# Mutating an antibody Fv against a Dactylosporangium cupin

The starting design was an antibody Fv modelled against the loops and strands of a cupin from Dactylosporangium.

Target: MRRIDATLTDLPNDSRLTGSVSGLHLAPPEDPQLHAYVVSFDAGGRTAWHAHERGQLLICTDGFGYVGTRDGHLIELKSGVSVWTDPGEEHWHGAGPQSTMTHVAVQTETPGSDSVRWLEPVASNPWDVQR

Starting design: VH: DVQLQESGPSLVKPSQTLSLTCSVTGDSVKRGAWSWIRKFPGNRLEYMGFVGGSGYADYNPSLKSRISITRDTSKNQYYLDLNSVTTEDTATYYCANFFLDYWGQGTLVTVSA VL: DIVLTQSPATLSVTPGNSVSLSCRASQSVNKNLHWYQQKSHESPRLLIKYASKLASGIPSRFSGSGSGTDFTLSINSVETEDFGMYFCQQDYSKPLTFGGGTKLEIK

Predicted starting complex, target first:
């Protein structure tokens, strides 16, 4: 048993992320199946559309944000809210327009395969269109 | 190691429903997302769609009126149903995982009177 | 739908020579372009994922390059077991689509 004392660091600004996002990989060194991340989004920060072959568990620990799916469904994230996205389901997640948001992401992967299909960036103000 | 195996009829009459089974070993159908692909005579490949562990499915729009992909987690199998087939549906049908890095052997289905 | 156009349709090569196969997308697929080999009576085999990443167990004589709309599969020093069909495939936009294939045959 050991405590993980690592600090969140800024993630590269690429096509997978919009806005300011920082992260930390929590997984211990050598389990190829288990992945866990702490991800913190500044206001308006978000992922691109993406899908996880085995689904993804999101656990909000601080702030306010959303998880959205292609059909326009939104779930609000706030401390203590957990969301499961189904295997193959395209989704995005991030902070709201006026709040930061931090969540843990947990997922498993088939050994030797990819885990995530990354798609296009989410358009501005995704929370305005559906609700 | 993940292995996929197609099974079902090799001959189907026009206007009937083509029904195929994919049996999965080395992984749980409940935990993943699982695809069907077909290869026509002349080497044209077409992605048909997938079904995920919860039963969430998504289909190629060109097939959406005729296709259903379902699963049975107790049998560790998933299924393709293609309604109202014509001779143009003659193809080799493959099951595969979500990222298309594991494929079944394929099964030739001929649609003929 | 994103159309993937492969060229040439057929390529004859003497073993030991090097070849390049082209795949061109009708619109950008970023790096979501994958290459498959299919030999007679076999299932497709993943060679290259995400334009340039060699799949597990694939010989290093295979390599890929490109981004956006123009992609290349290269085979350095073709071996007799390399002949067959080669397909590109995109998973950037629904529906997932395949190229029409390039047949690699031994001269």
């Amino acid at each position: 048993m050991r405590r993980i004392d690592a600090t969140l660091t800024d993630l590269p600004n690429d096509s997978r992320l919009t806005g300011s996002v920082s992260g930390l990989h929590l997984a211990p060194p050598e389990d190829p199946q288990l992945h866990a991340y702490v991800v913190s989004f500044d206001a308006g920060g978000r992922t691109a559309w993406h899908a996880h072959e085995r689904g993804q568990l999101l656990i909000c620990t601080d702030g306010f944000g959303y998880v959205g799916t292609r059909d326009g469904h939104l779930i609000e994230l706030k401390s203590g809210v957990s969301v499961w996205t189904d295997p193959g389901e395209e989704h995005w997640h991030g902070a709201g327009p006026q709040s930061t948001m931090t969540h843990v992401a947990v997922q498993t992967e088939t050994p030797g395969s990819d885990s995530v299909r990354w798609l296009e960036p989410v358009a501005s103000n995704p929370w305005d269109v559906q609700r | 190691d993940v292995q996929l195996q197609e099974s079902g009829p090799s001959l189907v009459k026009p206007s009937q429903t083509l029904s195929l089974t994919c049996s999965v070993t080395g992984d749980s159908v409940k935990r993943g997302a699982w695809s069907w692909i077909r290869k026509f005579p002349g080497n044209r490949l077409e992605y048909m769609g997938f079904v995920g562990g919860s039963g969430y499915a998504d289909y190629n729009p060109s097939l959406k009126s005729r296709i259903s992909i379902t699963r049975d987690t107790s049998k560790n199998q998933y299924y393709l149903d293609l309604n109202s087939v014509t001779t143009e549906d003659t193809a080799t049908y493959y099951c595969a995982n979500f990222f298309l890095d594991y494929w079944g052997q394929g099964t030739l289905v001929t649609v003929s009177a | 739908d994103i159309v993937l156009t492969q060229s040439p349709a057929t390529l004859s090569v003497t073993p030991g020579n090097s070849v390049s196969l082209s795949c061109r997308a009708s619109q950008s697929v970023n790096k979501n372009l994958h290459w498959y080999q299919q030999k007679s009576h076999e299932s497709p085999r993943l060679l290259i994922k995400y334009a340039s990443k060699l799949a597990s167990g694939i010989p290093s004589r295979f390599s890929g390059s490109g981004s956006g709309t123009d992609f290349t599969l290269s085979i350095n020093s073709v071996e007799t077991e390399d002949f067959g069909m080669y397909f590109c495939q995109q998973d950037y936009s629904k529906p997932l689509t395949f190229g029409g294939g390039t047949k690699l045959e031994i001269k």

All structures were predictions, and effects on binding were inferred from them by computation rather than measured. Binder residues are marked HC (heavy chain) or LC (light chain) and numbered sequentially along each chain.

At the centre, HC Phe98 and HC Phe99 of CDR-H3 lay against target Glu53 and Arg117, and LC Asp91 formed a salt bridge with that arginine. CDR-H1 faced target Arg54, while CDR-H2 covered the target's Asp86–Glu89 loop.

## 1. HC 27, 32, 97 and 101

The first mutant carried glutamate in place of HC Asp27, tyrosine in place of HC Gly32, lysine in place of HC Asn97 and serine in place of HC Asp101. It badly underperformed the starting design in silico and could not be docked reliably. HC Gly32 and HC Asn97 had only grazed target Glu53, and larger residues may have crowded it.

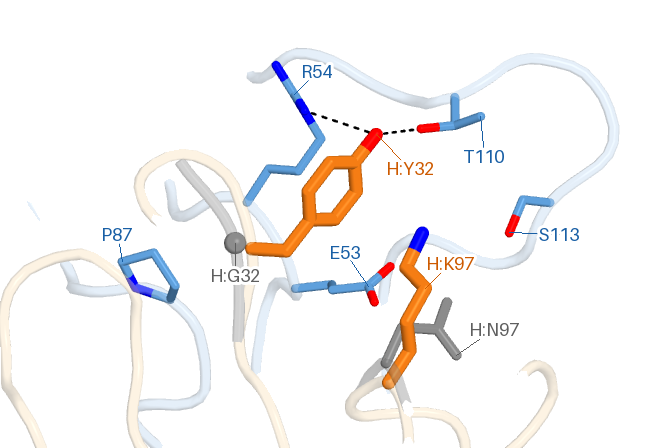
Tyrosine in place of HC Gly32 and lysine in place of HC Asn97 near target Glu53, Arg54 and Ser113, with old side chains gray, new ones orange and target residues blue. Only one of the repeated predictions is pictured each time, with dashes for its possible hydrogen bonds; the text follows the consensus of the predictions, so the two can differ.

## 2. HC 31 and LC 32

Glutamate in place of HC Arg31, with phenylalanine in place of LC Asn32, had a strongly negative predicted effect. No dependable complex emerged. Glutamate should suit nearby target Arg54, so suspicion fell on phenylalanine, which cannot reproduce the asparagine's hydrogen bond to the target Trp118 backbone.

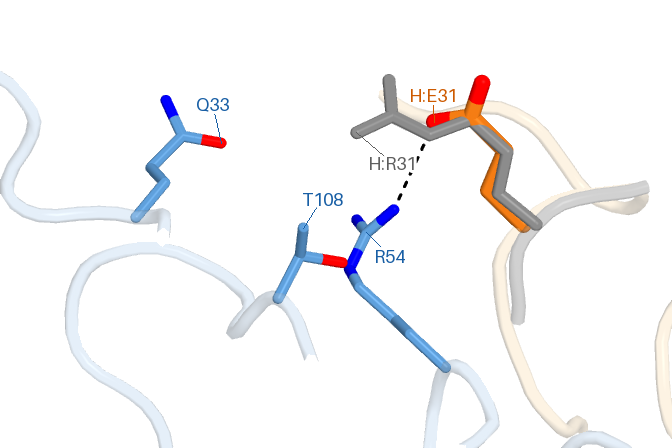
Glutamate in place of HC Arg31, near target Gln33, Arg54 and Thr108.

## 3. HC 31 and LC 49

Tyrosine in place of HC Arg31 and asparagine in place of LC Lys49 were together predicted to be neutral. Tyrosine removed a positive charge beside target Arg54, while asparagine reduced a salt bridge with target Asp114 to a hydrogen bond. Gain and loss may have cancelled.

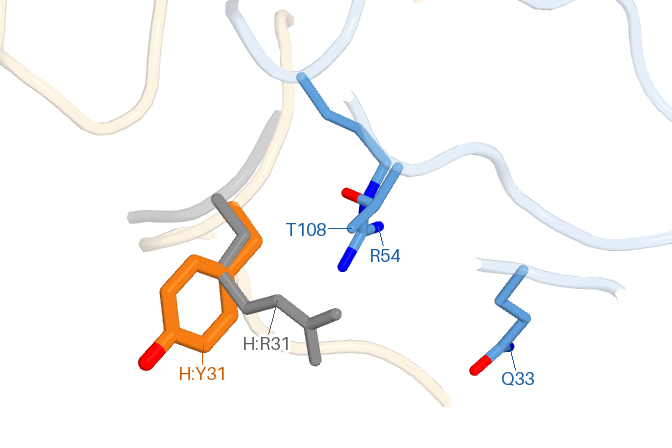
Tyrosine in place of HC Arg31, near target Gln33, Arg54 and Thr108.

## 4. HC 27, 31 and 99, LC 30

This mutant combined histidine in place of HC Asp27, aspartate in place of HC Arg31, asparagine in place of HC Phe99 and leucine in place of LC Asn30. It was expected to hurt severely, and its placement was uncertain. Losing the ring that lay across target Glu53 and Asp114–Arg117 was one plausible cause.

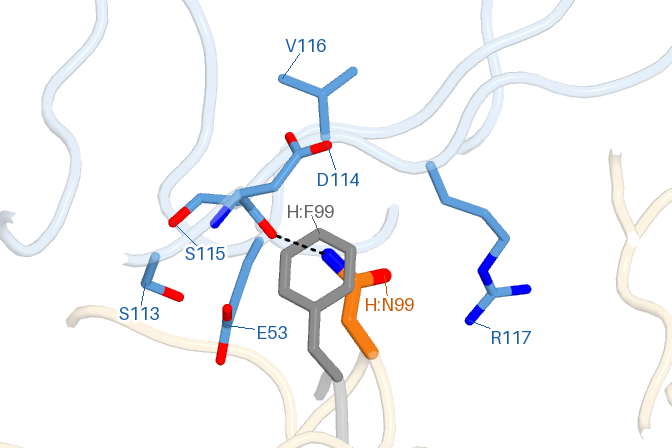
Asparagine in place of HC Phe99, near target Glu53 and Ser113–Arg117.

## 5. HC 98 and 99

Isoleucine in place of HC Phe98 plus alanine in place of HC Phe99 was predicted to be highly deleterious. Without either ring against target Glu53 and Arg117, no convincing binding mode appeared, suggesting that this central packing anchored the Fv.

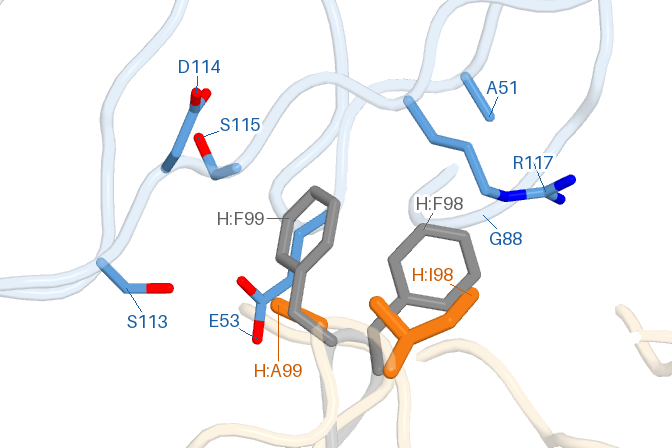
Isoleucine in place of HC Phe98 and alanine in place of HC Phe99, near target Glu53 and Arg117.

## 6. HC 56 and 101

With leucine in place of HC Tyr56 and threonine in place of HC Asp101, the predicted effect was positive, and this mutant became the current lead. Leucine extended CDR-H2 packing from target Glu89 to Gly88. Threonine kept the hydrogen bond to target Ser113 and added packing there, as its methyl group allows. Hydrogen bonds also appeared from HC Gly53 to target Pro87 and from HC Asn97 to target Glu53. Either mutation could have been responsible.

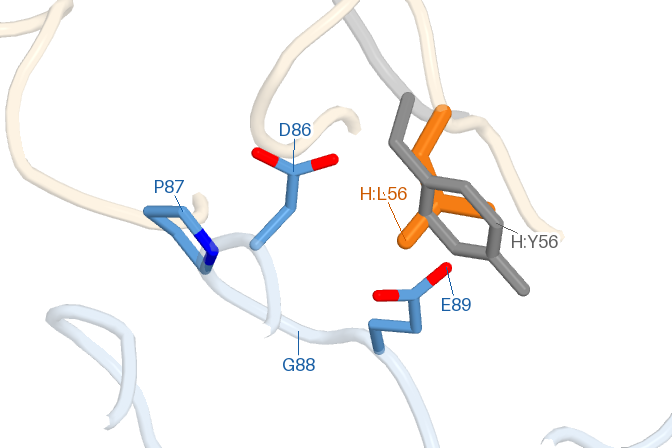
Leucine in place of HC Tyr56, beside target Asp86–Glu89.

## 7. HC 27 and 31

Glutamine in place of HC Asp27 and serine in place of HC Arg31 were predicted to be beneficial as a pair, and both were carried forward. Glutamine traded a salt bridge with target Arg54 for a hydrogen bond to target Thr110. Serine hydrogen-bonded to target Arg54, probably relieving repulsion between two arginines.

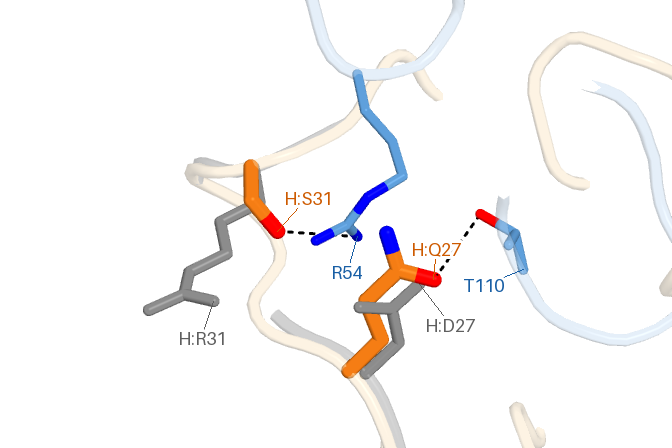
Glutamine in place of HC Asp27 and serine in place of HC Arg31, near target Arg54 and Thr110.

## 8. HC 31 and 99

A mutant with arginine in place of HC Ser31 and alanine in place of HC Phe99 underperformed the current lead in silico. Positive charge returned beside target Arg54, and the ring's broad packing gave way to just a backbone hydrogen bond with target Glu53. Both changes may have contributed.

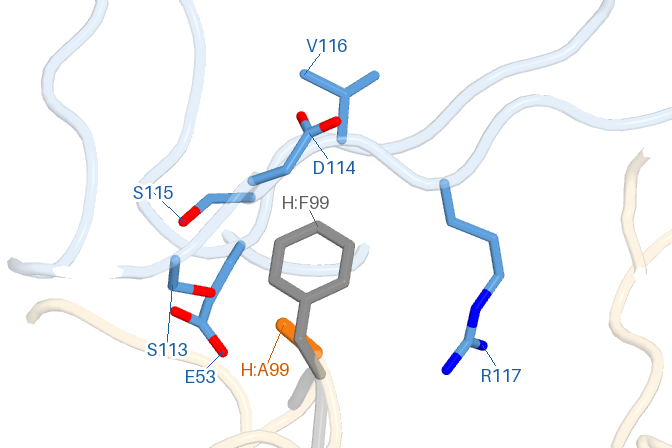
Alanine in place of HC Phe99, near target Glu53 and Ser113–Arg117.

## 9. HC 27, 31 and 56, LC 30

Next came aspartate in place of HC Gln27, alanine in place of HC Ser31, tyrosine in place of HC Leu56 and aspartate in place of LC Asn30. The predicted effect was negative. The salt bridge to target Arg54 returned, but apparently did not repay the hydrogen bonds lost to target Thr110, Arg54 and Pro87.

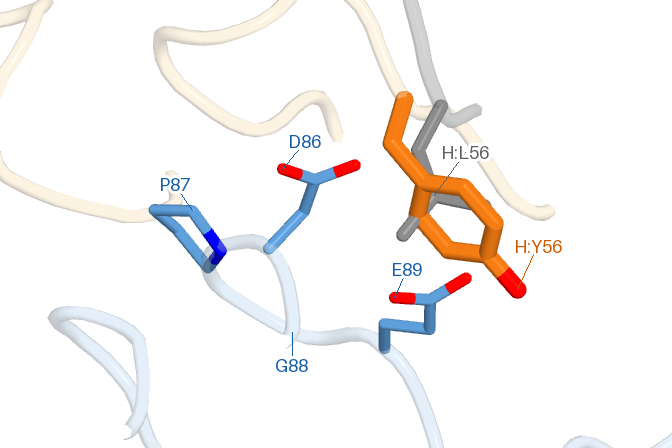
Tyrosine in place of HC Leu56, beside target Asp86–Glu89.

## 10. HC 53 and 102

Glutamate in place of HC Gly53, with phenylalanine in place of HC Tyr102, was expected to hurt greatly. Glutamate gained a hydrogen bond to target Trp84, but lost the backbone bond to target Pro87 and approached target Asp86, which probably repelled it. Phenylalanine still touched target Thr110 but lacked the hydroxyl to bond with the target Pro111 backbone.

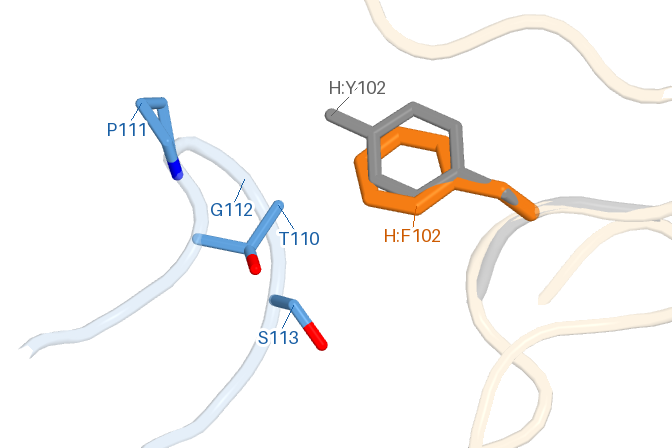
Phenylalanine in place of HC Tyr102, beside target Thr110–Ser113.

## 11. HC 54 and LC 91

Valine in place of HC Ser54 and tryptophan in place of LC Asp91 had a sharply negative predicted effect, leaving no trustworthy model of the complex. The serine had only brushed target Asp86, so the likelier cause was replacing the charge partner of target Arg117 with a bulky ring.

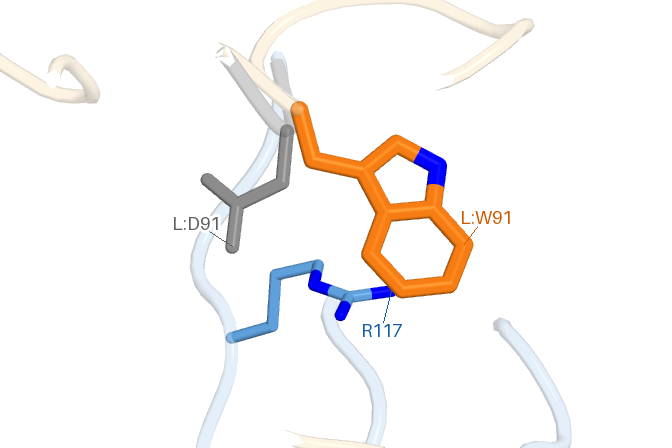
Tryptophan in place of LC Asp91, overlaid on the earlier design's pose beside target Arg117.

## 12. HC 33 and 102

Tyrosine in place of HC Ala33, with phenylalanine in place of HC Tyr102, was predicted to be severely deleterious. The Fv could not be positioned with confidence. The alanine had nestled against target Pro87 with its backbone bonded to target Glu53, probably leaving little room for tyrosine.

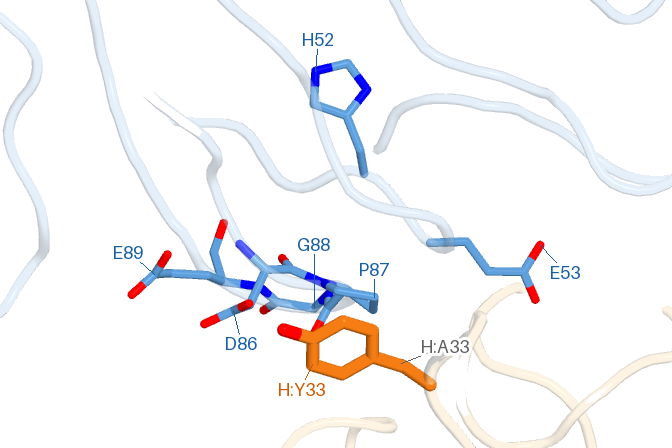
Tyrosine in place of HC Ala33, overlaid on the earlier design's pose near target Glu53 and Pro87.

## 13. HC 98 and LC 30

Leucine in place of HC Phe98 and serine in place of LC Asn30 left predicted binding essentially unchanged, and were not adopted. Leucine kept both backbone hydrogen bonds and the packing against target Glu53, though not the ring's other contacts. Serine lost the bond to target Ser15, while LC Lys49 regained its salt bridge with target Asp114. The aromatic ring thus seemed dispensable here.

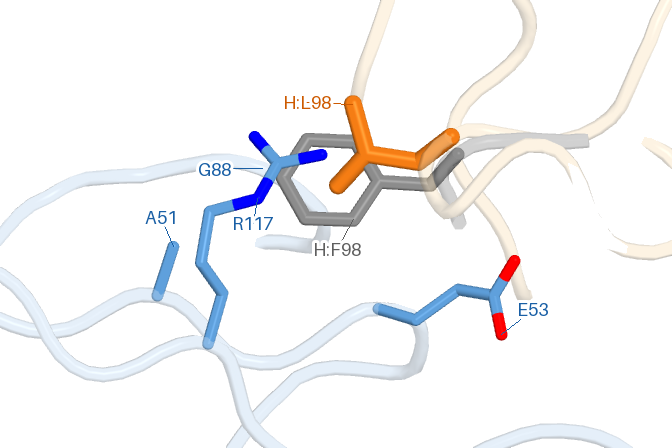
Leucine in place of HC Phe98, among target Ala51, Glu53, Gly88 and Arg117.

## 14. HC 54 and 98

With alanine in place of HC Ser54 and serine in place of HC Phe98, the mutant underperformed in silico by a wide margin. Contact with target Asp86 stayed slight, but HC Ser98 kept only a backbone bond to target Arg117. Unlike leucine, serine was probably too small and polar to pack against target Glu53.

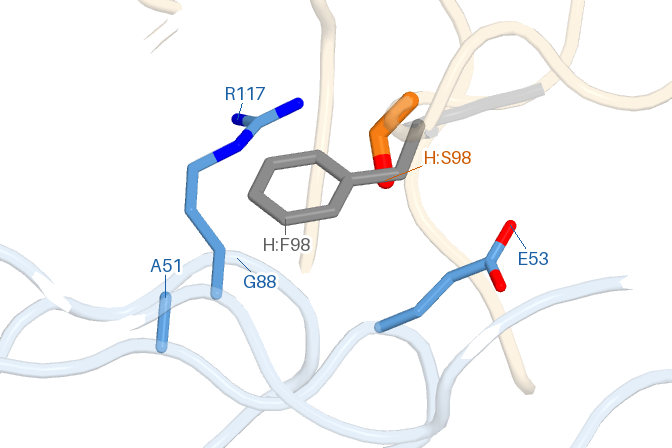
Serine in place of HC Phe98, among target Ala51, Glu53, Gly88 and Arg117.

## 15. HC 31 and LC 91

Glutamine in place of HC Ser31 plus valine in place of LC Asp91 was expected to hurt badly. Glutamine lost the hydrogen bond to target Arg54, and valine lost both the salt bridge and the packing with target Arg117. As in mutant 11, target Arg117 appeared to need an acidic partner.

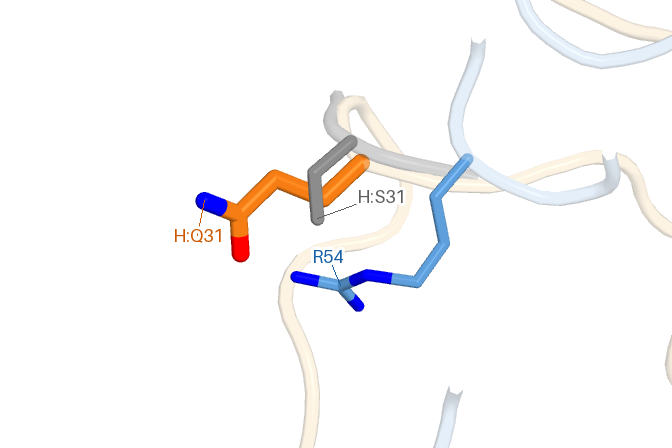
Glutamine in place of HC Ser31, beside target Arg54.

## 16. HC 28 and 98, LC 30 and 50

This mutant had leucine in place of each of HC Ser28, HC Phe98 and LC Tyr50, and aspartate in place of LC Asn30. It outperformed the current lead in silico, and all four mutations were kept. LC Leu50 exchanged a hydrogen bond to the target Val116 backbone for packing against target Arg117, perhaps replacing what HC Leu98 gave up there. HC Leu28 made no stable target contact and LC Asp30 only skimmed target Ser15. Comparison with mutant 13 pointed to LC Leu50 without isolating it.

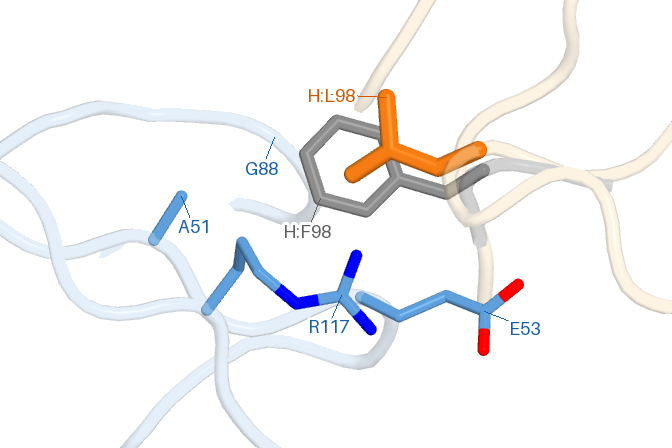
Leucine in place of HC Phe98, among target Ala51, Glu53, Gly88 and Arg117.

## 17. HC 32 and 99

For tyrosine in place of HC Gly32 and valine in place of HC Phe99, the predicted effect was strongly negative. No reliable arrangement was found. Tyrosine may have crowded target Glu53 and Pro87, and valine was probably too short to reach across target Asp114, Val116 and Arg117.

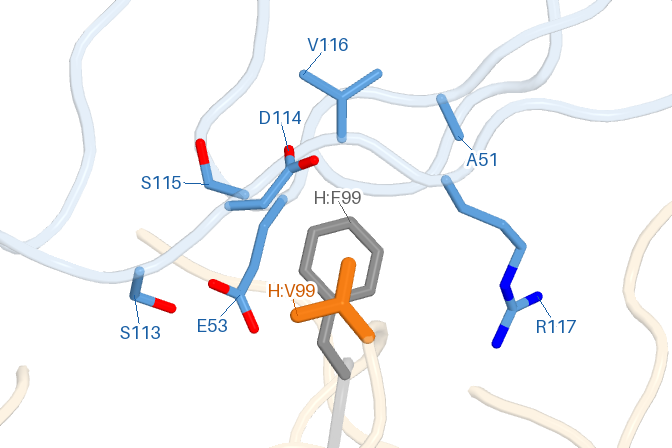
Valine in place of HC Phe99, near target Glu53 and Ser113–Arg117.

## The final design

Mutant 16, which also carried the mutations of mutants 6 and 7, was the best overall. It far outperformed the starting design in silico, and its interface was predicted with confidence.

Final design: VH: DVQLQESGPSLVKPSQTLSLTCSVTGQLVKSGAWSWIRKFPGNRLEYMGFVGGSGLADYNPSLKSRISITRDTSKNQYYLDLNSVTTEDTATYYCANLFLTYWGQGTLVTVSA VL: DIVLTQSPATLSVTPGNSVSLSCRASQSVDKNLHWYQQKSHESPRLLIKLASKLASGIPSRFSGSGSGTDFTLSINSVETEDFGMYFCQQDYSKPLTFGGGTKLEIK

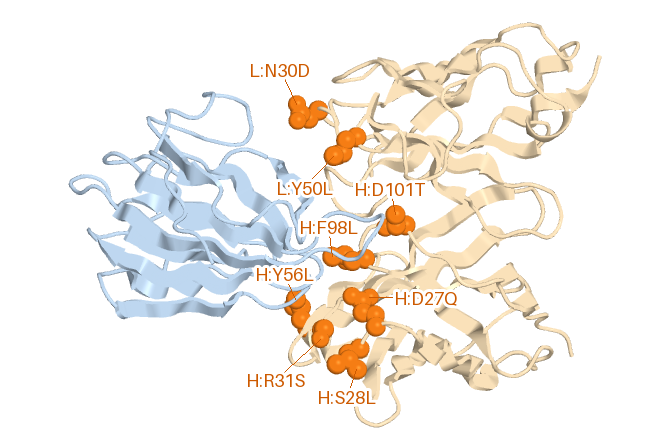
The final complex, with the target pale blue, the binder pale orange and side chains that differ from the start as orange spheres.

## What this target wants from a binder

The predictions favored hydrophobic packing around target Glu53 and Arg117: phenylalanine at HC 99, leucine or phenylalanine at HC 98, and possibly leucine at LC 50. They also favored pairing LC Asp91 with target Arg117.

Around this core, they favored small residues at HC 32, 33 and 53, near target Pro87, and neutral polar ones at HC 27 and 31, near target Thr110 and Arg54. HC Leu56 suited target Gly88 and Glu89, and HC Thr101 suited target Ser113. HC Tyr102 and LC Asn32 supplied hydrogen bonds to the target backbone.

The predictions argued against small side chains at HC 98 or 99, bulk at HC 32 or 33, loss of the acid at LC 91, and like charges beside target Arg54 or Asp86. Every mutant combined mutations, so these single-position preferences remain inferences.